# Mutating a minibinder against a Sel1 repeat protein

The target is a Sel1 repeat protein from Kingella denitrificans.

Target sequence: MKTIQPERFSDDDSYEYYADKLARTGCLTPAEHYVFAHFVPFDWDESAVAEHYLRHVCRAARSGYVHALYQLSFVFEYGDYGVAKDAALARRLMGICARKQHPNAIFHAAWQAQDEAERRRLILLAARKRSQAAYLYLADCHAKGRDGFRQNRRLATFYKKRAWADGTWTV

Starting binder sequence: MDDEDEELSKSGYNVLVREAKKLKRAFRRNFGVYNKEGEEAFEKELKKILEYARKSGITKSTVVEILKEIESIFFSFFL

Folding the sequences together gives this model.
Amino acid sequence: MKTIQPERFSDDDSYEYYADKLARTGCLTPAEHYVFAHFVPFDWDESAVAEHYLRHVCRAARSGYVHALYQLSFVFEYGDYGVAKDAALARRLMGICARKQHPNAIFHAAWQAQDEAERRRLILLAARKRSQAAYLYLADCHAKGRDGFRQNRRLATFYKKRAWADGTWTV
Amino acid sequence: MDDEDEELSKSGYNVLVREAKKLKRAFRRNFGVYNKEGEEAFEKELKKILEYARKSGITKSTVVEILKEIESIFFSFFL
Repeated sequence: MKTIQPERFSDDDSYEYYADKLARTGCLTPAEHYVFAHFVPFDWDESAVAEHYLRHVCRAARSGYVHALYQLSFVFEYGDYGVAKDAALARRLMGICARKQHPNAIFHAAWQAQDEAERRRLILLAARKRSQAAYLYLADCHAKGRDGFRQNRRLATFYKKRAWADGTWTV
Repeated sequence: MDDEDEELSKSGYNVLVREAKKLKRAFRRNFGVYNKEGEEAFEKELKKILEYARKSGITKSTVVEILKEIESIFFSFFL
């Protein structure tokens, strides 16, 4: 089974595309709900954006879509979109995502490891699964020779290029 | 600046704030667990840009340019 890839948006993604599809068909897949959550009309206020985001991310998460669960972990950790903070739920959601092999969730789980050796193992595992966060961290470590990594400018450049292969942030 | 121009400037500023918050959340997701100082520094730079934009007024056409500047500052924390 191939590694779970970070979610990406296509050039065809827009609010109008998914709003029309939903109106015509009455349904979107979990992945489509997740993507739709990230597109809003230009002039919507924060309240409308929050309602739209939470509606569609929660719909995708209810179906077990791992990228939606990952985003909700941060929503509850920080209280984004007007949601009351819930650290226990945030930790549970991140744990689910890590068990589902979400690359960035594995990276976040590494910071709960019991020792540096286990943390390094999990960070390297996350990088093998193409975690952008892990690539950025490893690039910094190899650039500066920190956290048990020797300075190695070639490896720092390698990880930096892997992190930005698509020229954008993963969602 | 007439009332219509002022309303367009407020709408552009609100969109800028909304999109800048998305970048702040992305920074936090990627770096907040181990680089709290970087997160704080980025937030400080973001505040400066947003205050300048609020004072100067913006149009829809300048929102994209300002977001690119914010994104450039974001990436500078990795160089």

Every structure and binding outcome here is a computer prediction, not a laboratory measurement.

## Trial 1: L to V at position 79

Judge this variant: does binding drop?

Result: No, predicted binding holds about steady. In the binder's final loop, leucine and the shorter valine both only graze target K160, so little is at stake. The starting sequence remains the working design.

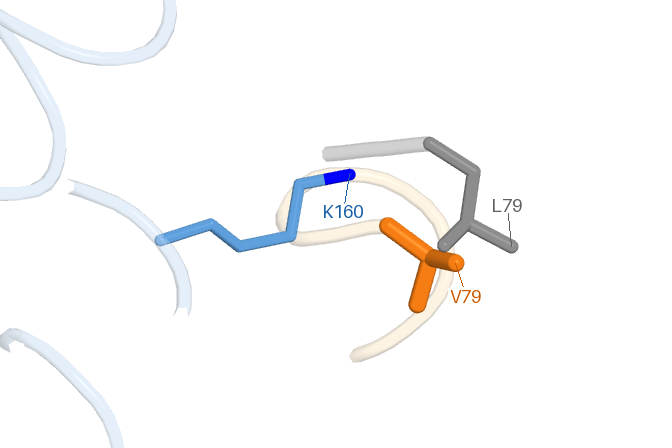
L to V at position 79 beside target K160, with the old side chain gray, the new one orange and the target blue. Dashes in these pictures mark polar contacts in a single prediction; a bond that most other predictions lack is treated as absent in the text.

## Trial 2: N to K at position 14, R to Q at 29, N to L at 30, F to V at 75

Which way do these mutations shift affinity?

Result: Upward; predicted affinity rises, and this becomes the working design. In helix 1, position 14 makes no lasting contact either way. Q29 keeps the arginine's contacts with target F74 and H108, hydrogen-bonds to Q71 and reaches V171. L30 adds target A133 and L136 to the asparagine's contact with W169. In helix 3, V75 keeps target W164 but gives up W169, which binder L23 now touches.

Leucine plausibly suits that nonpolar patch better than asparagine, but no mutation can be credited alone.

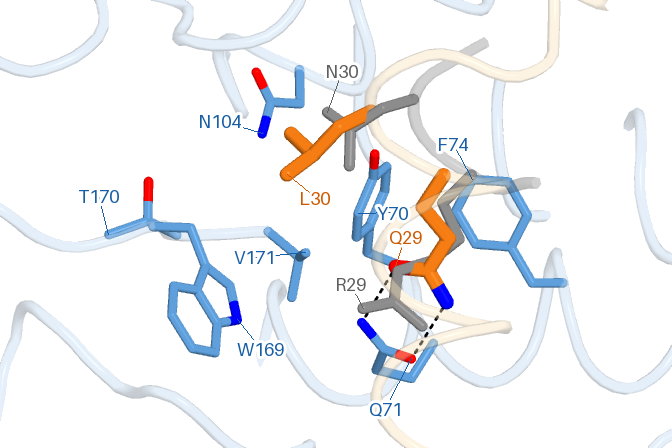
R to Q at position 29 and N to L at 30, with target Q71, F74, W169 and V171.

## Trial 3: E to V at position 19

Does this mutation compromise recognition of the target?

Result: Yes, predicted recognition suffers severely, with no reliable pose. Binder E19, in helix 1, lies against target F9 and hydrogen-bonds to the backbone of S10. Valine's side chain cannot form that bond and favors helices less; either could contribute. E19 stays.

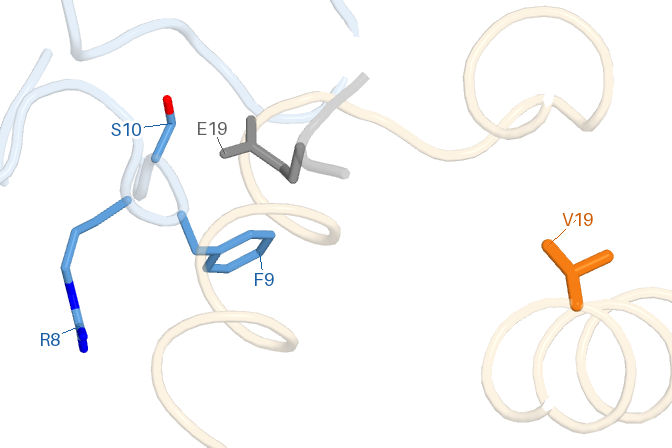
E to V at position 19, overlaid on the earlier pose near target R8, F9 and S10.

## Trial 4: R to K at position 18, Q to R at 29, V to A at 33, L to V at 79

Would these mutations loosen the binder's hold?

Result: Unlikely; the predicted hold is about the same, and the working design stands. Binder R18 hydrogen-bonds to the backbone of target F42 and W44, whereas lysine only brushes F42. R29 reproduces the glutamine's contacts. A33 trades target F107 for H108, and V79 trades W164 for A139, D140 and A143.

The pose shifts, and binder K14 now hydrogen-bonds to target F42's backbone, so gains may be offsetting losses.

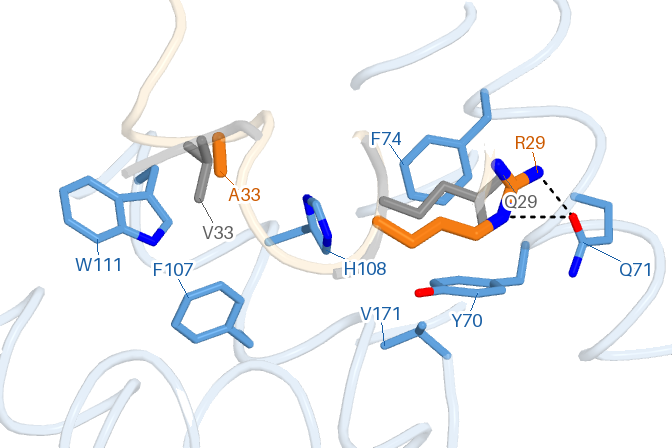
Q to R at position 29 and V to A at 33, with target Q71, F74, F107, H108 and W111.

## Trial 5: V to A at position 33

Does binding drop in this variant?

Result: No, predicted binding barely changes. In the loop after helix 1, binder V33 touches target F107 and W111. Alanine keeps only W111, while binder Y34 gains a hydrogen bond to target Y137's backbone. Valine's extra bulk appears dispensable, but the working design keeps it.

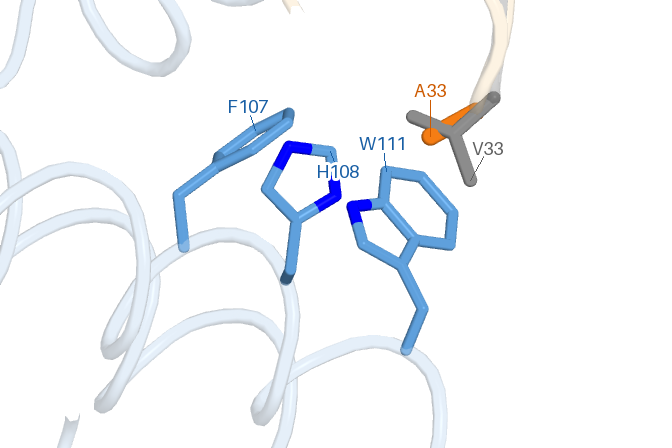
V to A at position 33, with target F107, H108 and W111.

## Trial 6: Y to W at position 34

In which direction does this mutation move affinity?

Result: Upward; predicted affinity increases, and W34 joins the working design. The binder's loop tyrosine sits against target F107, W111, Y137 and D140, with a backbone hydrogen bond to R146. Tryptophan keeps all of these and adds L136, while binder V33 regains target H108, a contact lost in trial 2. The larger ring probably fills this aromatic pocket more completely.

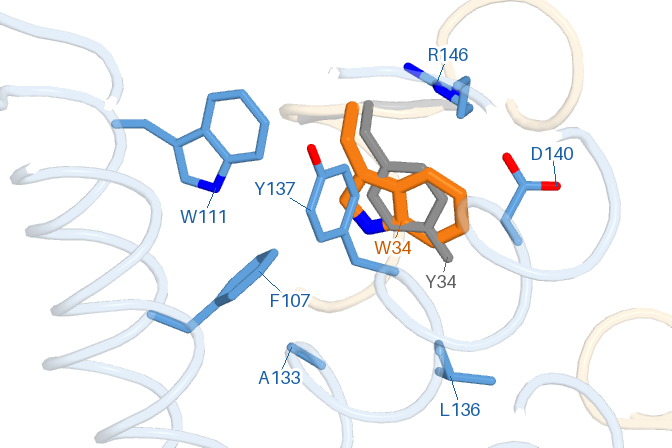
Y to W at position 34, among target F107, W111, L136, Y137, D140 and R146.

## Trial 7: V to A at position 33

With W34 alongside, does this mutation impair recognition?

Result: No, predicted recognition is essentially unaffected. Alanine drops target F107 and H108 and again keeps W111. This suggests that the previous gain owes little to valine touching H108. The working design is unchanged.

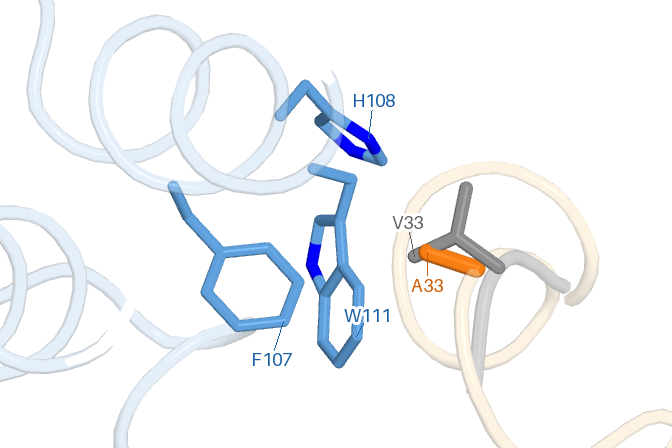
V to A at position 33, beside target F107, H108 and W111.

## Trial 8: Q to I at position 29, L to F at 30, F to I at 31, F to M at 78

Are these mutations likely to compromise the hold?

Result: Yes, the predicted hold is far weaker, with no dependable pose, and they are dropped. Isoleucine cannot replace binder Q29's hydrogen bond to target Q71. Phenylalanine may crowd the space L30 now occupies by target Q132 and A133. Binder F31 and F78 both lose rings that meet target L136, and F78 also contacts Q132, W164 and W169. Any of these could be responsible.

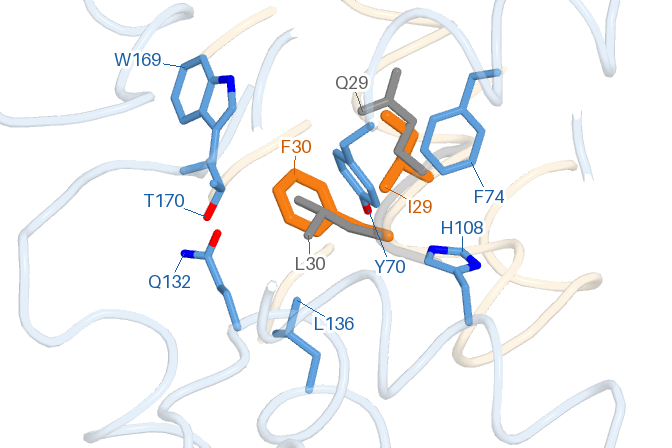
Q to I at position 29 and L to F at 30, overlaid on the earlier pose near target F74, H108, Q132 and L136.

## Trial 9: R to W at position 28, L to F at 30, K to W at 60, F to L at 78

Judge this combination: does binding fall?

Result: Yes, predicted binding falls steeply and no trustworthy pose emerges, so the working design stands. Binder R28 rests on target Y78 and forms a salt bridge with D80, which uncharged tryptophan cannot do. Replacing binder K60 puts a bulky ring beside target F42. Position 30 again grows and position 78 again loses its ring, so the cause cannot be isolated.

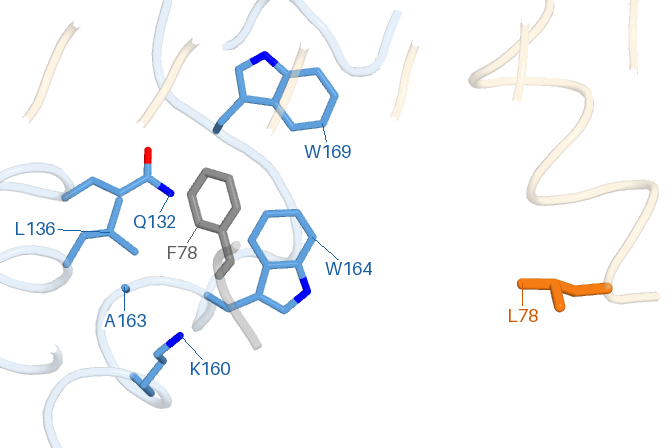
F to L at position 78, overlaid on the earlier pose near target Q132, L136, W164 and W169.

## Trial 10: S to R at position 61, S to N at 72, F to Y at 74, F to K at 77

Which way does affinity go with these helix 3 mutations?

Result: Downward; predicted affinity drops, and none is kept. Binder positions 61 and 72 have no stable target contact before or after. Y74 keeps the phenylalanine's contact with target W169 and adds W164, but K77 lacks F77's backbone hydrogen bond to target K160. Binder W34 also loses its bond to target R146, and binder F78 leaves Q132. The helix may sit less well, though the mutation responsible is unclear.

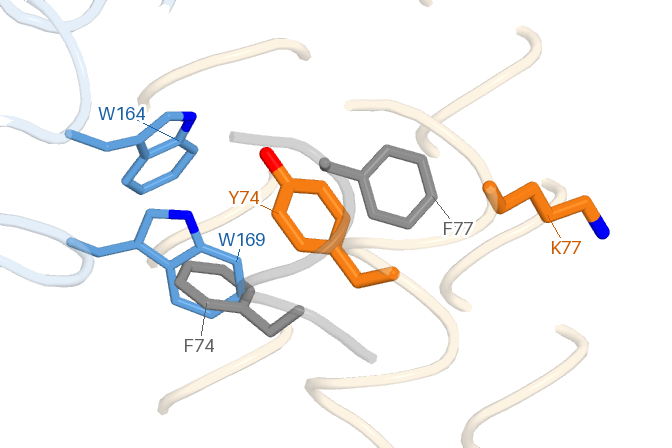
F to Y at position 74 and F to K at 77, with target W164 and W169.

## Trial 11: R to A at position 18, Q to M at 29, F to K at 74, F to I at 78

Do these mutations compromise recognition?

Result: Yes, predicted recognition deteriorates sharply, leaving no credible pose. Alanine cannot make binder R18's hydrogen bonds to target F42 and W44, and methionine poorly replaces Q29's polar amide at target Q71. Binder positions 74 and 78 both give up rings that meet target W169, one for a charge. These losses may add up, and none of the mutations is adopted.

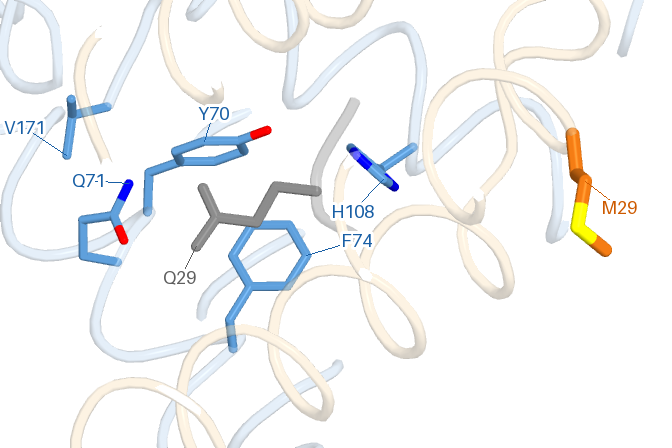
Q to M at position 29, overlaid on the earlier pose near target Q71, F74 and H108.

## Trial 12: L to V at position 79

Would this mutation weaken the current working design's hold?

Result: Yes, the predicted hold loosens, so L79 stays. Here, unlike in trial 1, leucine lies against target W164. Valine makes only a backbone hydrogen bond to target K160, and neighboring binder F78 loses Q132 and W169. Leucine's reach seems to matter once it meets W164, unless other contacts compensate, as they may in trial 4.

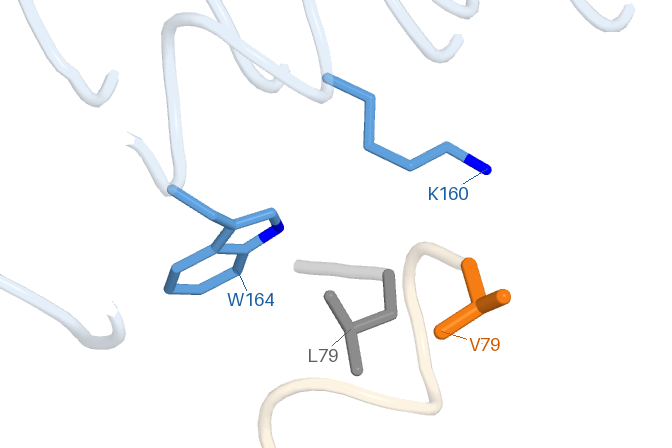
L to V at position 79, with target K160 and W164.

## Trial 13: M to S at position 1

Does this variant lose binding?

Result: No, predicted binding stays about level. Neither residue engages the target consistently from the binder's N-terminus, which likely explains the indifference. The working design keeps M1.

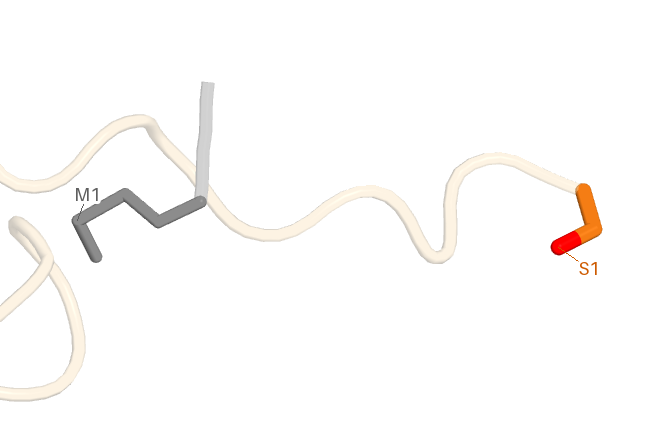
M to S at position 1, with no target residue near enough to draw.

## Trial 14: Q to Y at position 29

In which direction does this mutation shift affinity?

Result: Downward; predicted affinity drops sharply, and Q29 stays. Tyrosine keeps target F74 and H108, adds Y78 and V171, and hydrogen-bonds to D80 in place of Q71. Meanwhile, binder L23 and E71 lose target W169, and W34 loses its bond to R146.

Glutamine and arginine are both flexible and can bond to target Q71. A rigid ring may fit poorly, disturbing the wider interface despite its new contacts.

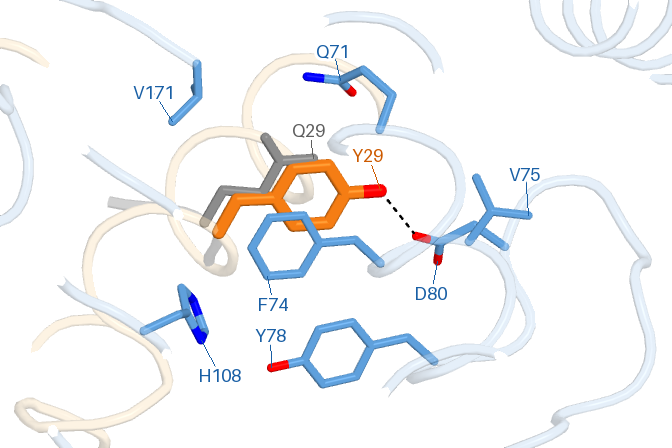
Q to Y at position 29, with target Q71, F74, Y78, D80, H108 and V171.

## Trial 15: R to I at position 28, L to M at 30, W to F at 34, F to E at 78

Does this combination harm recognition?

Result: Yes, predicted recognition is badly compromised, with no convincing pose, and the working design stands. Isoleucine removes the salt bridge to target D80, methionine reshapes the contact with Q132 and A133, and phenylalanine offers less surface to the F107 and W111 pocket. Glutamate brings a charge against target L136, W164 and W169, which is probably costly, though untested alone.

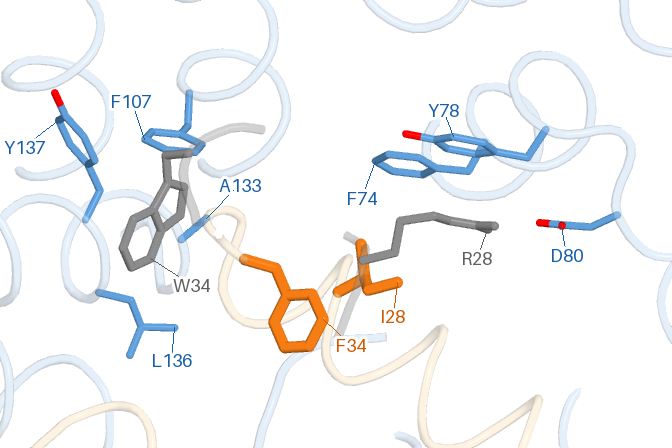
W to F at position 34 and R to I at 28, overlaid on the earlier pose near target Y78, D80, F107 and Y137.

## Trial 16: F to G at position 77

Would this mutation likely loosen the hold?

Result: Yes, the predicted hold weakens, so F77 stays. As with lysine in trial 10, the backbone hydrogen bond to target K160 disappears, along with binder W34's bond to R146 and F78's contact with Q132. Since the K160 bond uses the binder's backbone, the ring probably acts indirectly, steadying the end of helix 3.

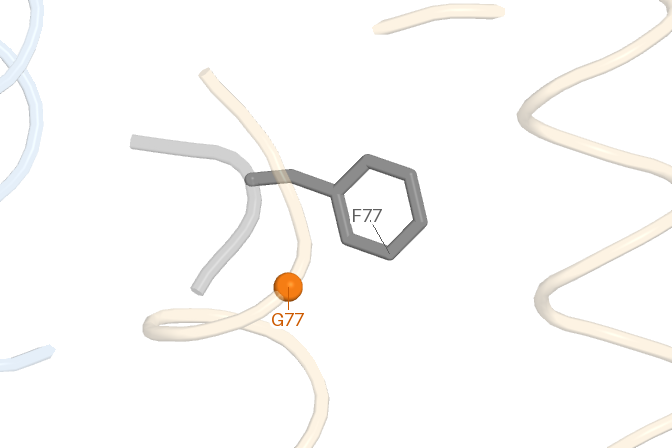
F to G at position 77, with no target residue within drawing range.

## The final design

The best design comes from trial 6 and is predicted to bind far better than the start. It carries N to K at position 14, R to Q at 29, N to L at 30, Y to W at 34 and F to V at 75.

Final binder sequence: MDDEDEELSKSGYKVLVREAKKLKRAFRQLFGVWNKEGEEAFEKELKKILEYARKSGITKSTVVEILKEIESIFVSFFL

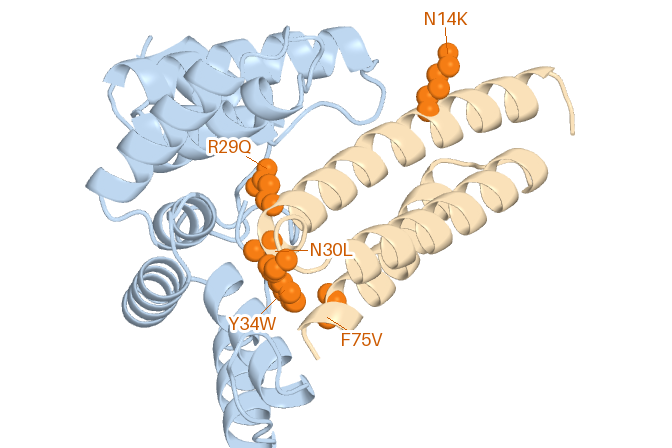
The final complex, with the target pale blue, the binder pale orange and the mutated side chains as orange spheres.

## What this target wants from a binder

The predictions favor large nonpolar side chains on two aromatic patches. Tryptophan at binder position 34 fills the pocket around target F107, W111 and Y137. Binder F74, V75, F78 and L79 cover target W164 and W169, with L30 and F31 nearby at A133 and L136.

Along helix 1, the predictions favor polar partners: glutamine or arginine at 29 for target Q71, and glutamate at 19. Binder R18, K21 and R28 supply bonds to the target's F42 and W44 backbone, E46 and D80, respectively, though none is tested alone. Position 1 tolerates serine, and position 33 alanine.

The predictions argue against valine at 19, tyrosine at 29, glycine at 77, and valine at 79 in the final design. Replacing binder F78 also looks risky: every variant that does so loses a reliable pose, although each carries other mutations too.